Mutating a minibinder against a pentatricopeptide repeat protein

The binder covers a mostly helical surface of the pentatricopeptide repeat-containing protein At5g48910-like, from Chenopodioideae, where acidic side chains lie among aromatic and aliphatic ones. All structures and outcomes here are computed predictions, and none comes from an assay.

The target sequence, possibly one domain of the protein: MYCKCGELESARKVFDKRPRRNLITWSAIMGGYGMHGNVDEVFFLFDTMLIAGVWPDEVMFTTILTACSHGGRVKEGEEYFEMMVEIFHIRPTKEHCSCMVDMLGRAGKIEEARGIIESMEMEPDACLWRAFLGACKIQGKSEITVRGKLWRLTD

The starting binder, 69 residues long: SIEEELEEMFELVENSDDPRIRFLAGFLYRRVLRAYRKYMENPGDPELRKNFERAYSLFVEFVEQAKNR

The binder meets the target through its second and third helices. Each trial mutates the baseline, the best design so far, and is compared with it.

Trial 1 is L24K+R30V+F62Y. On helix 2, L24 rests on target L50 and R30 grazes target E79, while F62 on helix 3 lies against target I51. The variant is expected to be a weaker binder. The pose shifts, K24 and Y62 both meet target I51, and V30 has no steady partner. Binder F23 leaves target M83, and binder F27 leaves target Y80. A charge at a nonpolar contact may be responsible, but the mutations cannot be separated.

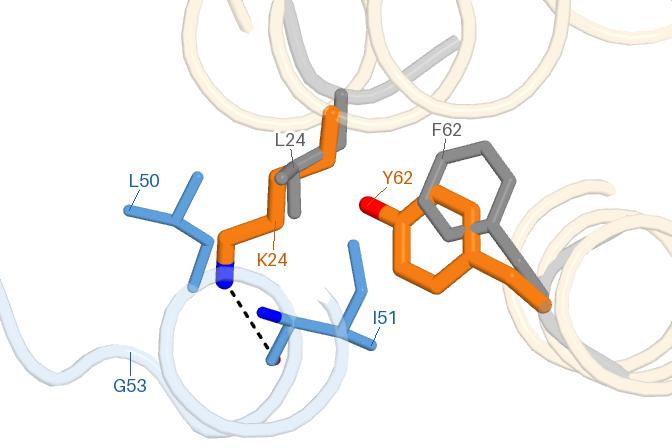
L24K and F62Y near target L50, I51 and G53, with the old binder laid onto the new pose, old side chains gray, new ones orange and target residues blue. Throughout, dashed lines are the polar contacts of just the one model drawn; only those that persist from model to model count as bonds in the text.

Trial 2, R34K, changes a helix 2 arginine that forms a salt bridge with target E79. The result is a predicted loss. K34 pairs with target E76 instead, binder R31 stops packing on target Y80, and binder N51 loses its hydrogen bond to target D40. Arginine's longer reach may hold the helix in a better position.

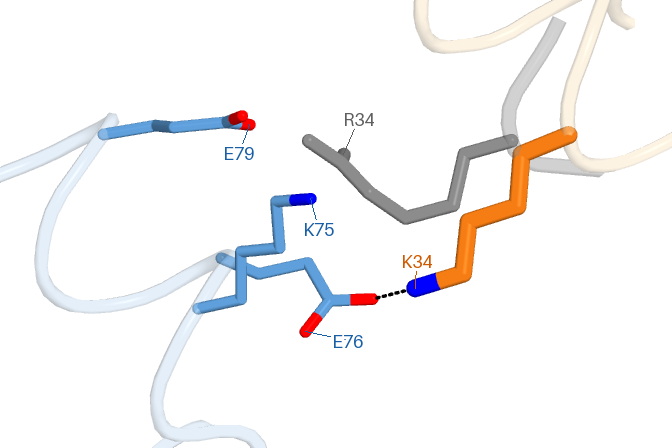
R34K beside target K75, E76 and E79.

Trial 3, N15G, alters a loop residue with no lasting target contact. Predicted binding is unchanged. Glycine makes no contact either, so the interface probably has little stake in this position.

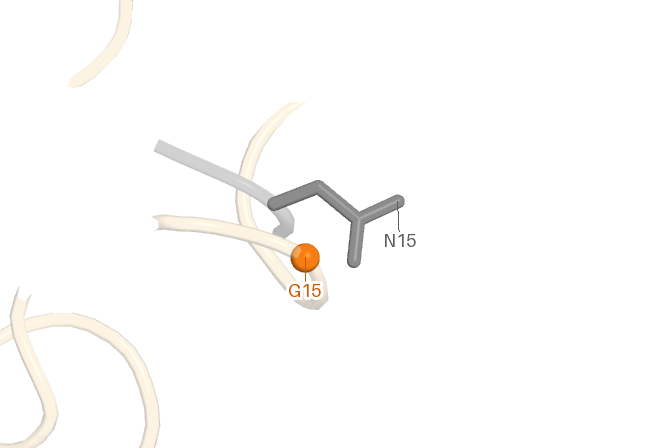
N15G, with no target residue close enough to draw.

Trial 4 combines F23Q+L24R+K50S. On helix 2, F23 covers target M83 and I87 and L24 touches target L50, while K50 on helix 3 only brushes target E41. A large predicted loss follows, and the binder can no longer be placed reliably. Making two neighboring hydrophobic residues polar is a plausible cause, though no mutation is isolated.

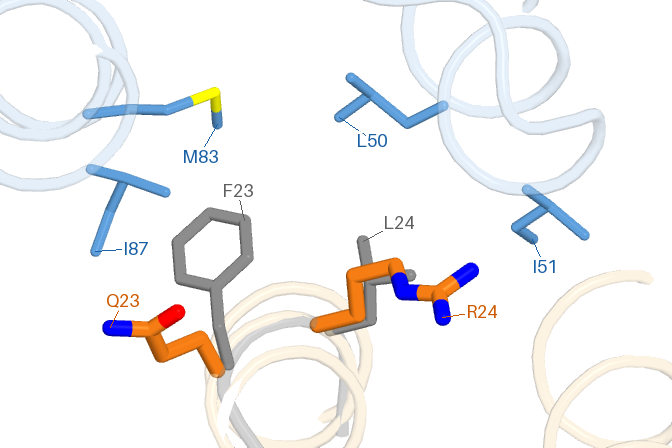
F23Q and L24R near target L50, I51, M83 and I87, with the variant laid onto the earlier pose.

Trial 5 is K38R. This helix 2 lysine pairs with target E76 but also sits near the positive target R73. The variant is expected to bind about as well as the baseline. R38 remains near the like charge and lacks the salt bridge, which suggests that this bridge contributes little.

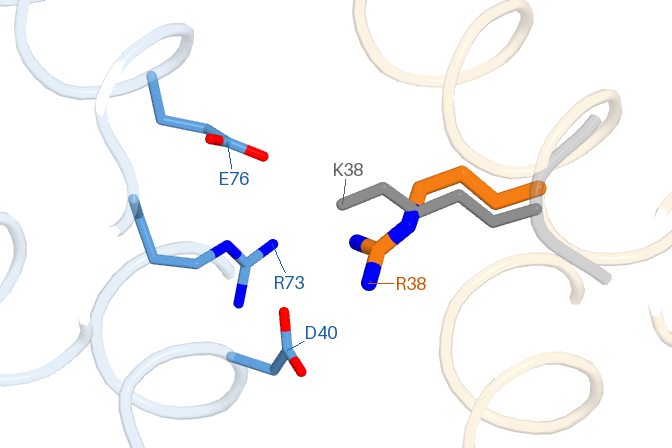
K38R near target D40, R73 and E76.

Trial 6, L24F, replaces the leucine resting on target L50. This design is expected to be a stronger binder and becomes the baseline. F24 packs against target M83 and F88 instead. The larger ring probably fills a hydrophobic patch that leucine does not reach.

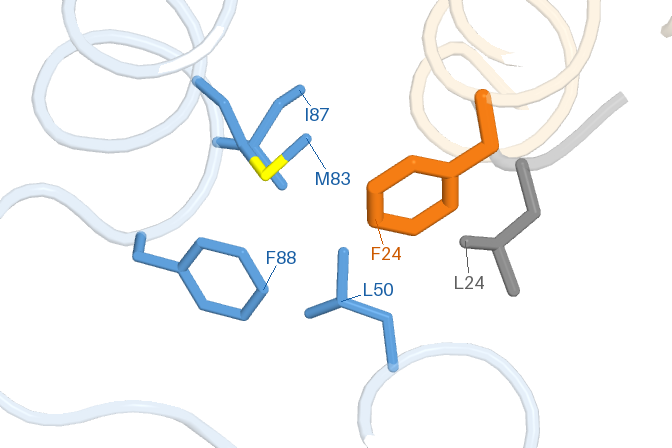
L24F among target L50, M83, I87 and F88.

Trial 7, F27H, changes a helix 2 ring that lies against target D47, E79, Y80 and M83. There is no predicted gain or loss, so the baseline stays. H27 still packs on target D47, Y80 and M83 and adds a hydrogen bond to that aspartate. A polar ring seems an even trade at a site that is partly acidic and partly nonpolar.

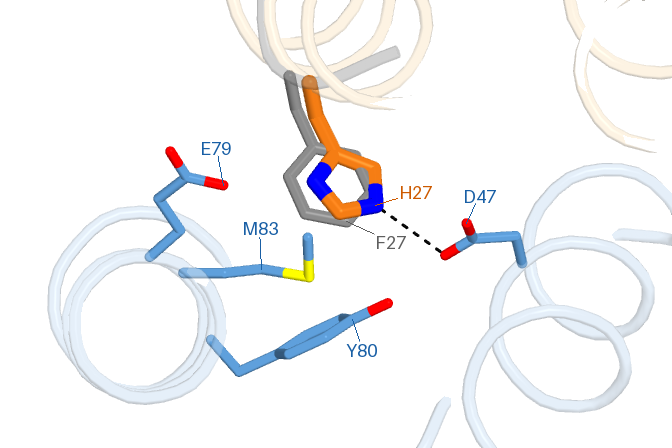
F27H against target D47, E79, Y80 and M83.

Trial 8 is R20M, early in helix 2, where the arginine leans on target W55. Predicted binding holds level. M20 keeps that contact and also reaches target I87, so the positive charge appears dispensable.

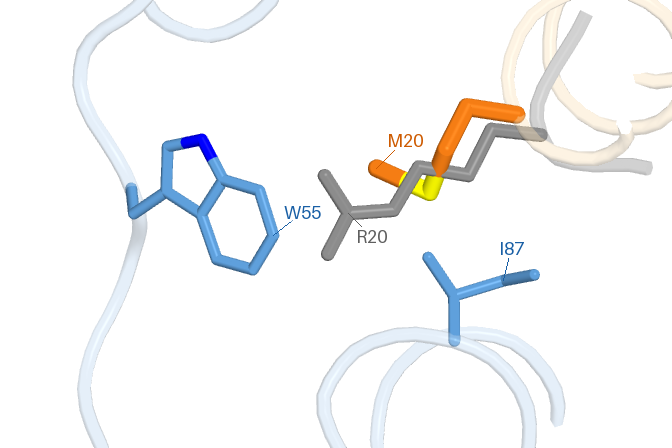
R20M beside target W55 and I87.

Trial 9 is E7R+F27H+R54N. E7 on helix 1 has no steady target contact, and F27 sits as before. R54 on helix 3 packs on target F44 and pairs with target E41, close to the like charge of target R12. The predictions show no real change. R7 stays free, H27 again bonds to target D47, and N54 retains only the packing on target F44. Binder K50 takes over the salt bridge to target E41, perhaps compensating.

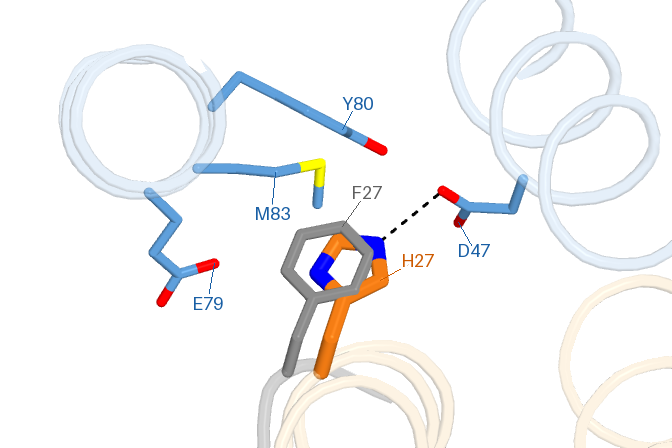
F27H with target D47, E79, Y80 and M83.

Trial 10, R54H, changes that same arginine by target R12, E41 and F44 on its own. The variant is expected to be a much weaker binder. H54 packs on target F44, and binder K50 again picks up target E41. The previous trial shows the same pattern with asparagine, so the contacts do not explain the drop.

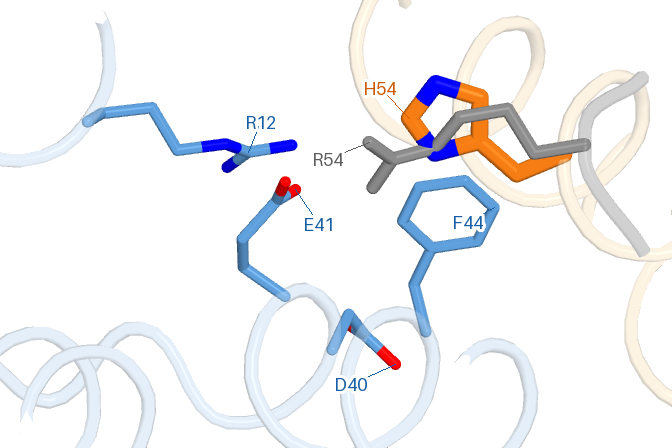
R54H near target R12, D40, E41 and F44.

Trial 11 is R30H. In the current baseline, R30 forms a salt bridge with target E79. This mutation brings a predicted loss. H30 hardly reaches the glutamate, probably because histidine is shorter and mostly uncharged.

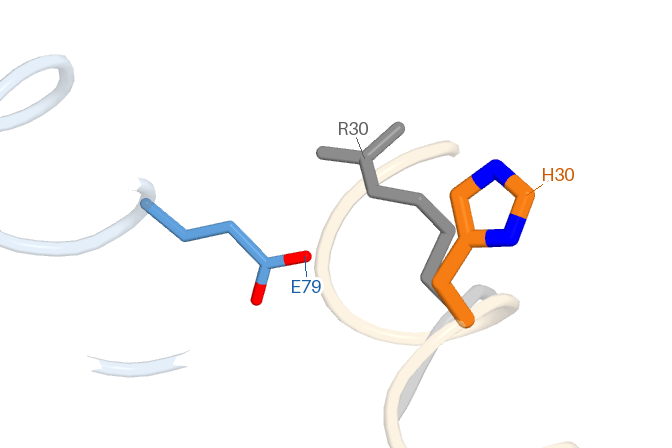
R30H opposite target E79.

Trial 12 joins P19Y+R20T+R54N. P19, at the start of helix 2, has no steady partner, R20 leans on target W55, and R54 lies by target R12, E41 and F44. Together they give a predicted gain and are carried forward. Y19 and T20 both pack on target I87, N54 stays on target F44, and binder K50 pairs with target E41. Better coverage of the isoleucine and relief from repulsion by target R12 may both help, but no single mutation can be credited.

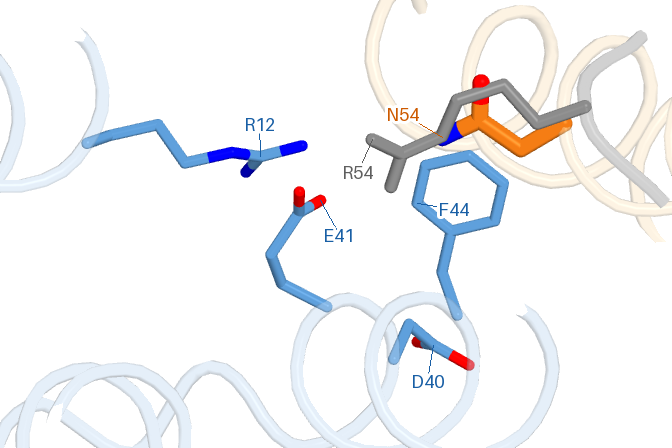
R54N near target R12, D40, E41 and F44.

Trial 13, L28F, changes a helix 2 leucine that now only skims target D47 and I51. The outcome is a predicted gain, and this design becomes the baseline. F28 packs on both residues, while binder F62 replaces binder L58 against target I51. The bulkier side chain likely closes a gap.

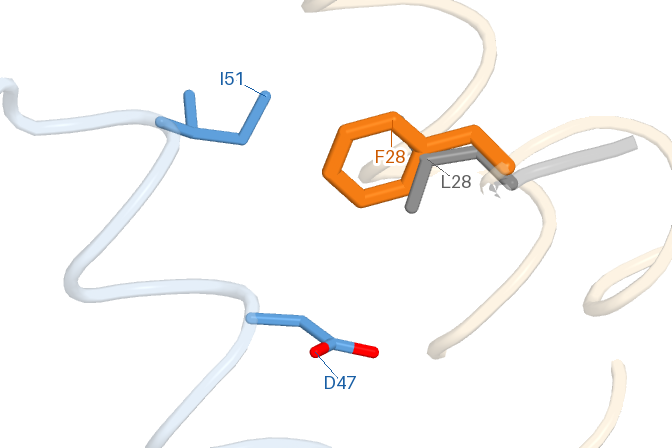
L28F against target D47 and I51.

Trial 14, F27A, removes the ring lying on target D47, E79, Y80 and M83. The predicted loss is large. A27 keeps only a faint touch on target E79, and the methyl group presumably leaves a hollow in the middle of the interface.

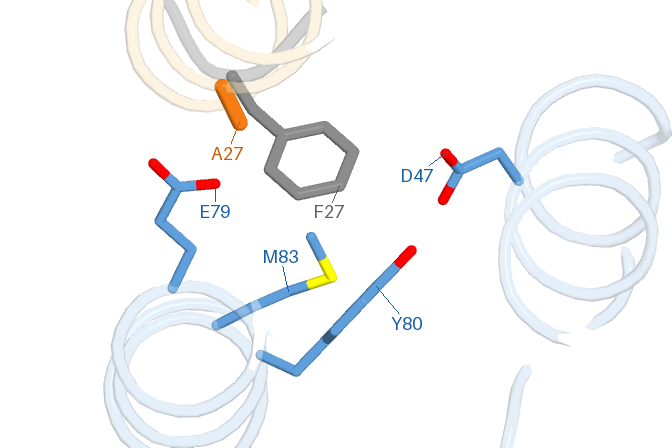
F27A facing target D47, E79, Y80 and M83.

Trial 15 is R31K+R34S+L58M. On helix 2, R31 forms salt bridges with target D47 and E79, and both packs on and hydrogen bonds to target Y80. R34 pairs with target E76 and E79 and rests on target K75. L58 on helix 3 covers target F44, D47 and T48. A much weaker binder is expected. K31 keeps only its polar links to target D47 and Y80, S34 has no steady contact, and binder N51 leaves target D40. M58 retains leucine's partners and adds target I51. The broken salt bridges are the likeliest cause, although the mutations act together.

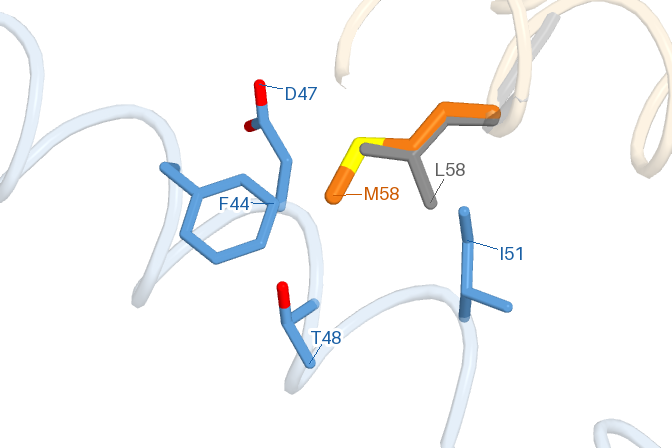
L58M near target F44, D47, T48 and I51, with the old binder laid onto the new pose.

Trial 16, F27M, puts a flexible chain in place of the ring on target D47, E79, Y80 and M83. The variant is expected to be a weaker binder. M27 holds only target M83, and binder R34 loses its salt bridge to target E79. Since histidine is tolerated in an earlier baseline and alanine is costly, a flat ring seems to matter more here than hydrophobicity alone.

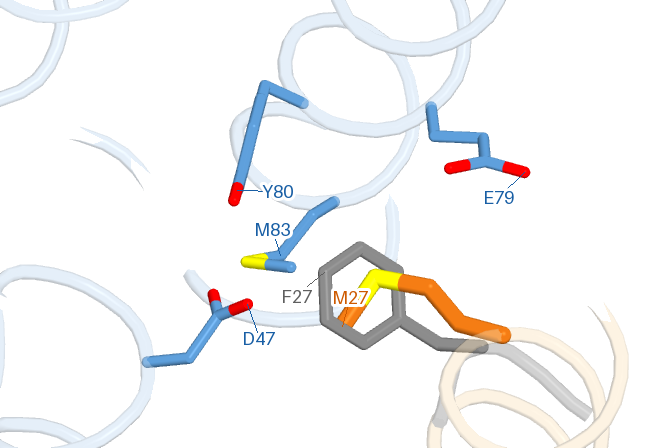
F27M among target D47, E79, Y80 and M83.

Trial 17 is F23E+L58Y+E61Q. F23 packs on target E82, M83 and I87, L58 on target F44, D47 and T48, and E61, also on helix 3, on target I51. The combination produces a large predicted loss, with no dependable pose. Glutamate may be repelled by target E82 and poorly suited to the nonpolar residues beside it, and tyrosine may crowd helix 3, but neither is tested alone.

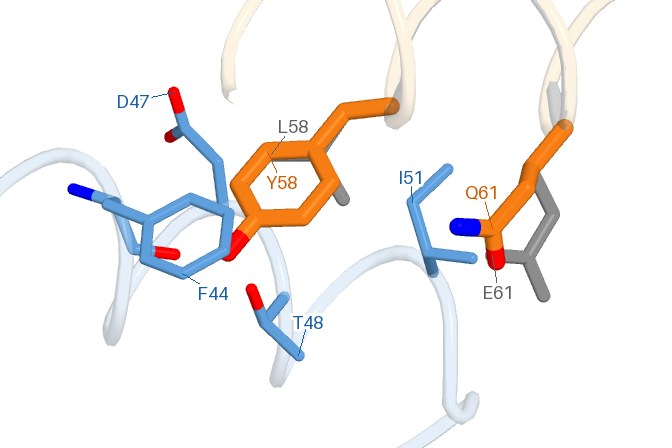
L58Y and E61Q near target F44, D47, T48 and I51, with the variant laid onto the earlier pose.

The best design is the one from trial 13, carrying P19Y+R20T+L24F+L28F+R54N. It is expected to be a much stronger binder than the start, and its interface is predicted with confidence.

Its sequence: SIEEELEEMFELVENSDDYTIRFFAGFFYRRVLRAYRKYMENPGDPELRKNFENAYSLFVEFVEQAKNR

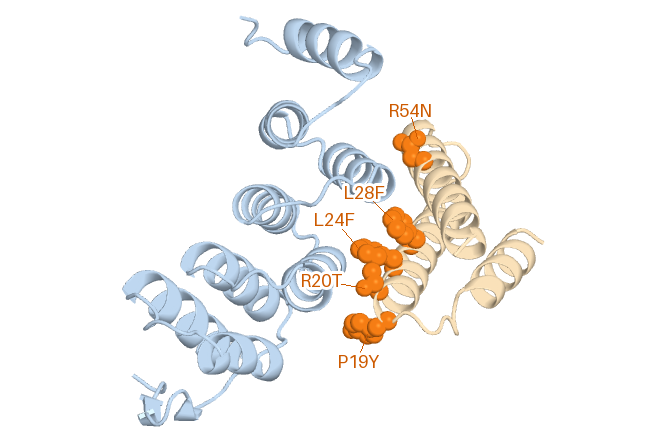
The final complex, with the target pale blue, the binder pale orange and side chains that differ from the start as orange spheres.

The predictions favor a binder whose second helix lays aromatic side chains across this target. Phenylalanines at binder positions 23 and 24 cover the patch around target M83, I87 and F88, with Y19 and T20 at its edge. Position 27 needs a ring, phenylalanine or histidine, against target D47 and Y80, and position 28 does better with phenylalanine than leucine beside target I51. Arginines at binder positions 30, 31 and 34 complement target D47, E76 and E79, although position 31 is never tested alone. Helix 3 supplies polar contacts to target D40 and E41 and packing along target F44, T48 and I51.

The predictions argue against shortening those arginines, removing the ring at binder position 27 or placing histidine at position 54. Polar or charged residues at binder positions 23 and 24 also look best avoided, though that evidence comes only from combined mutations.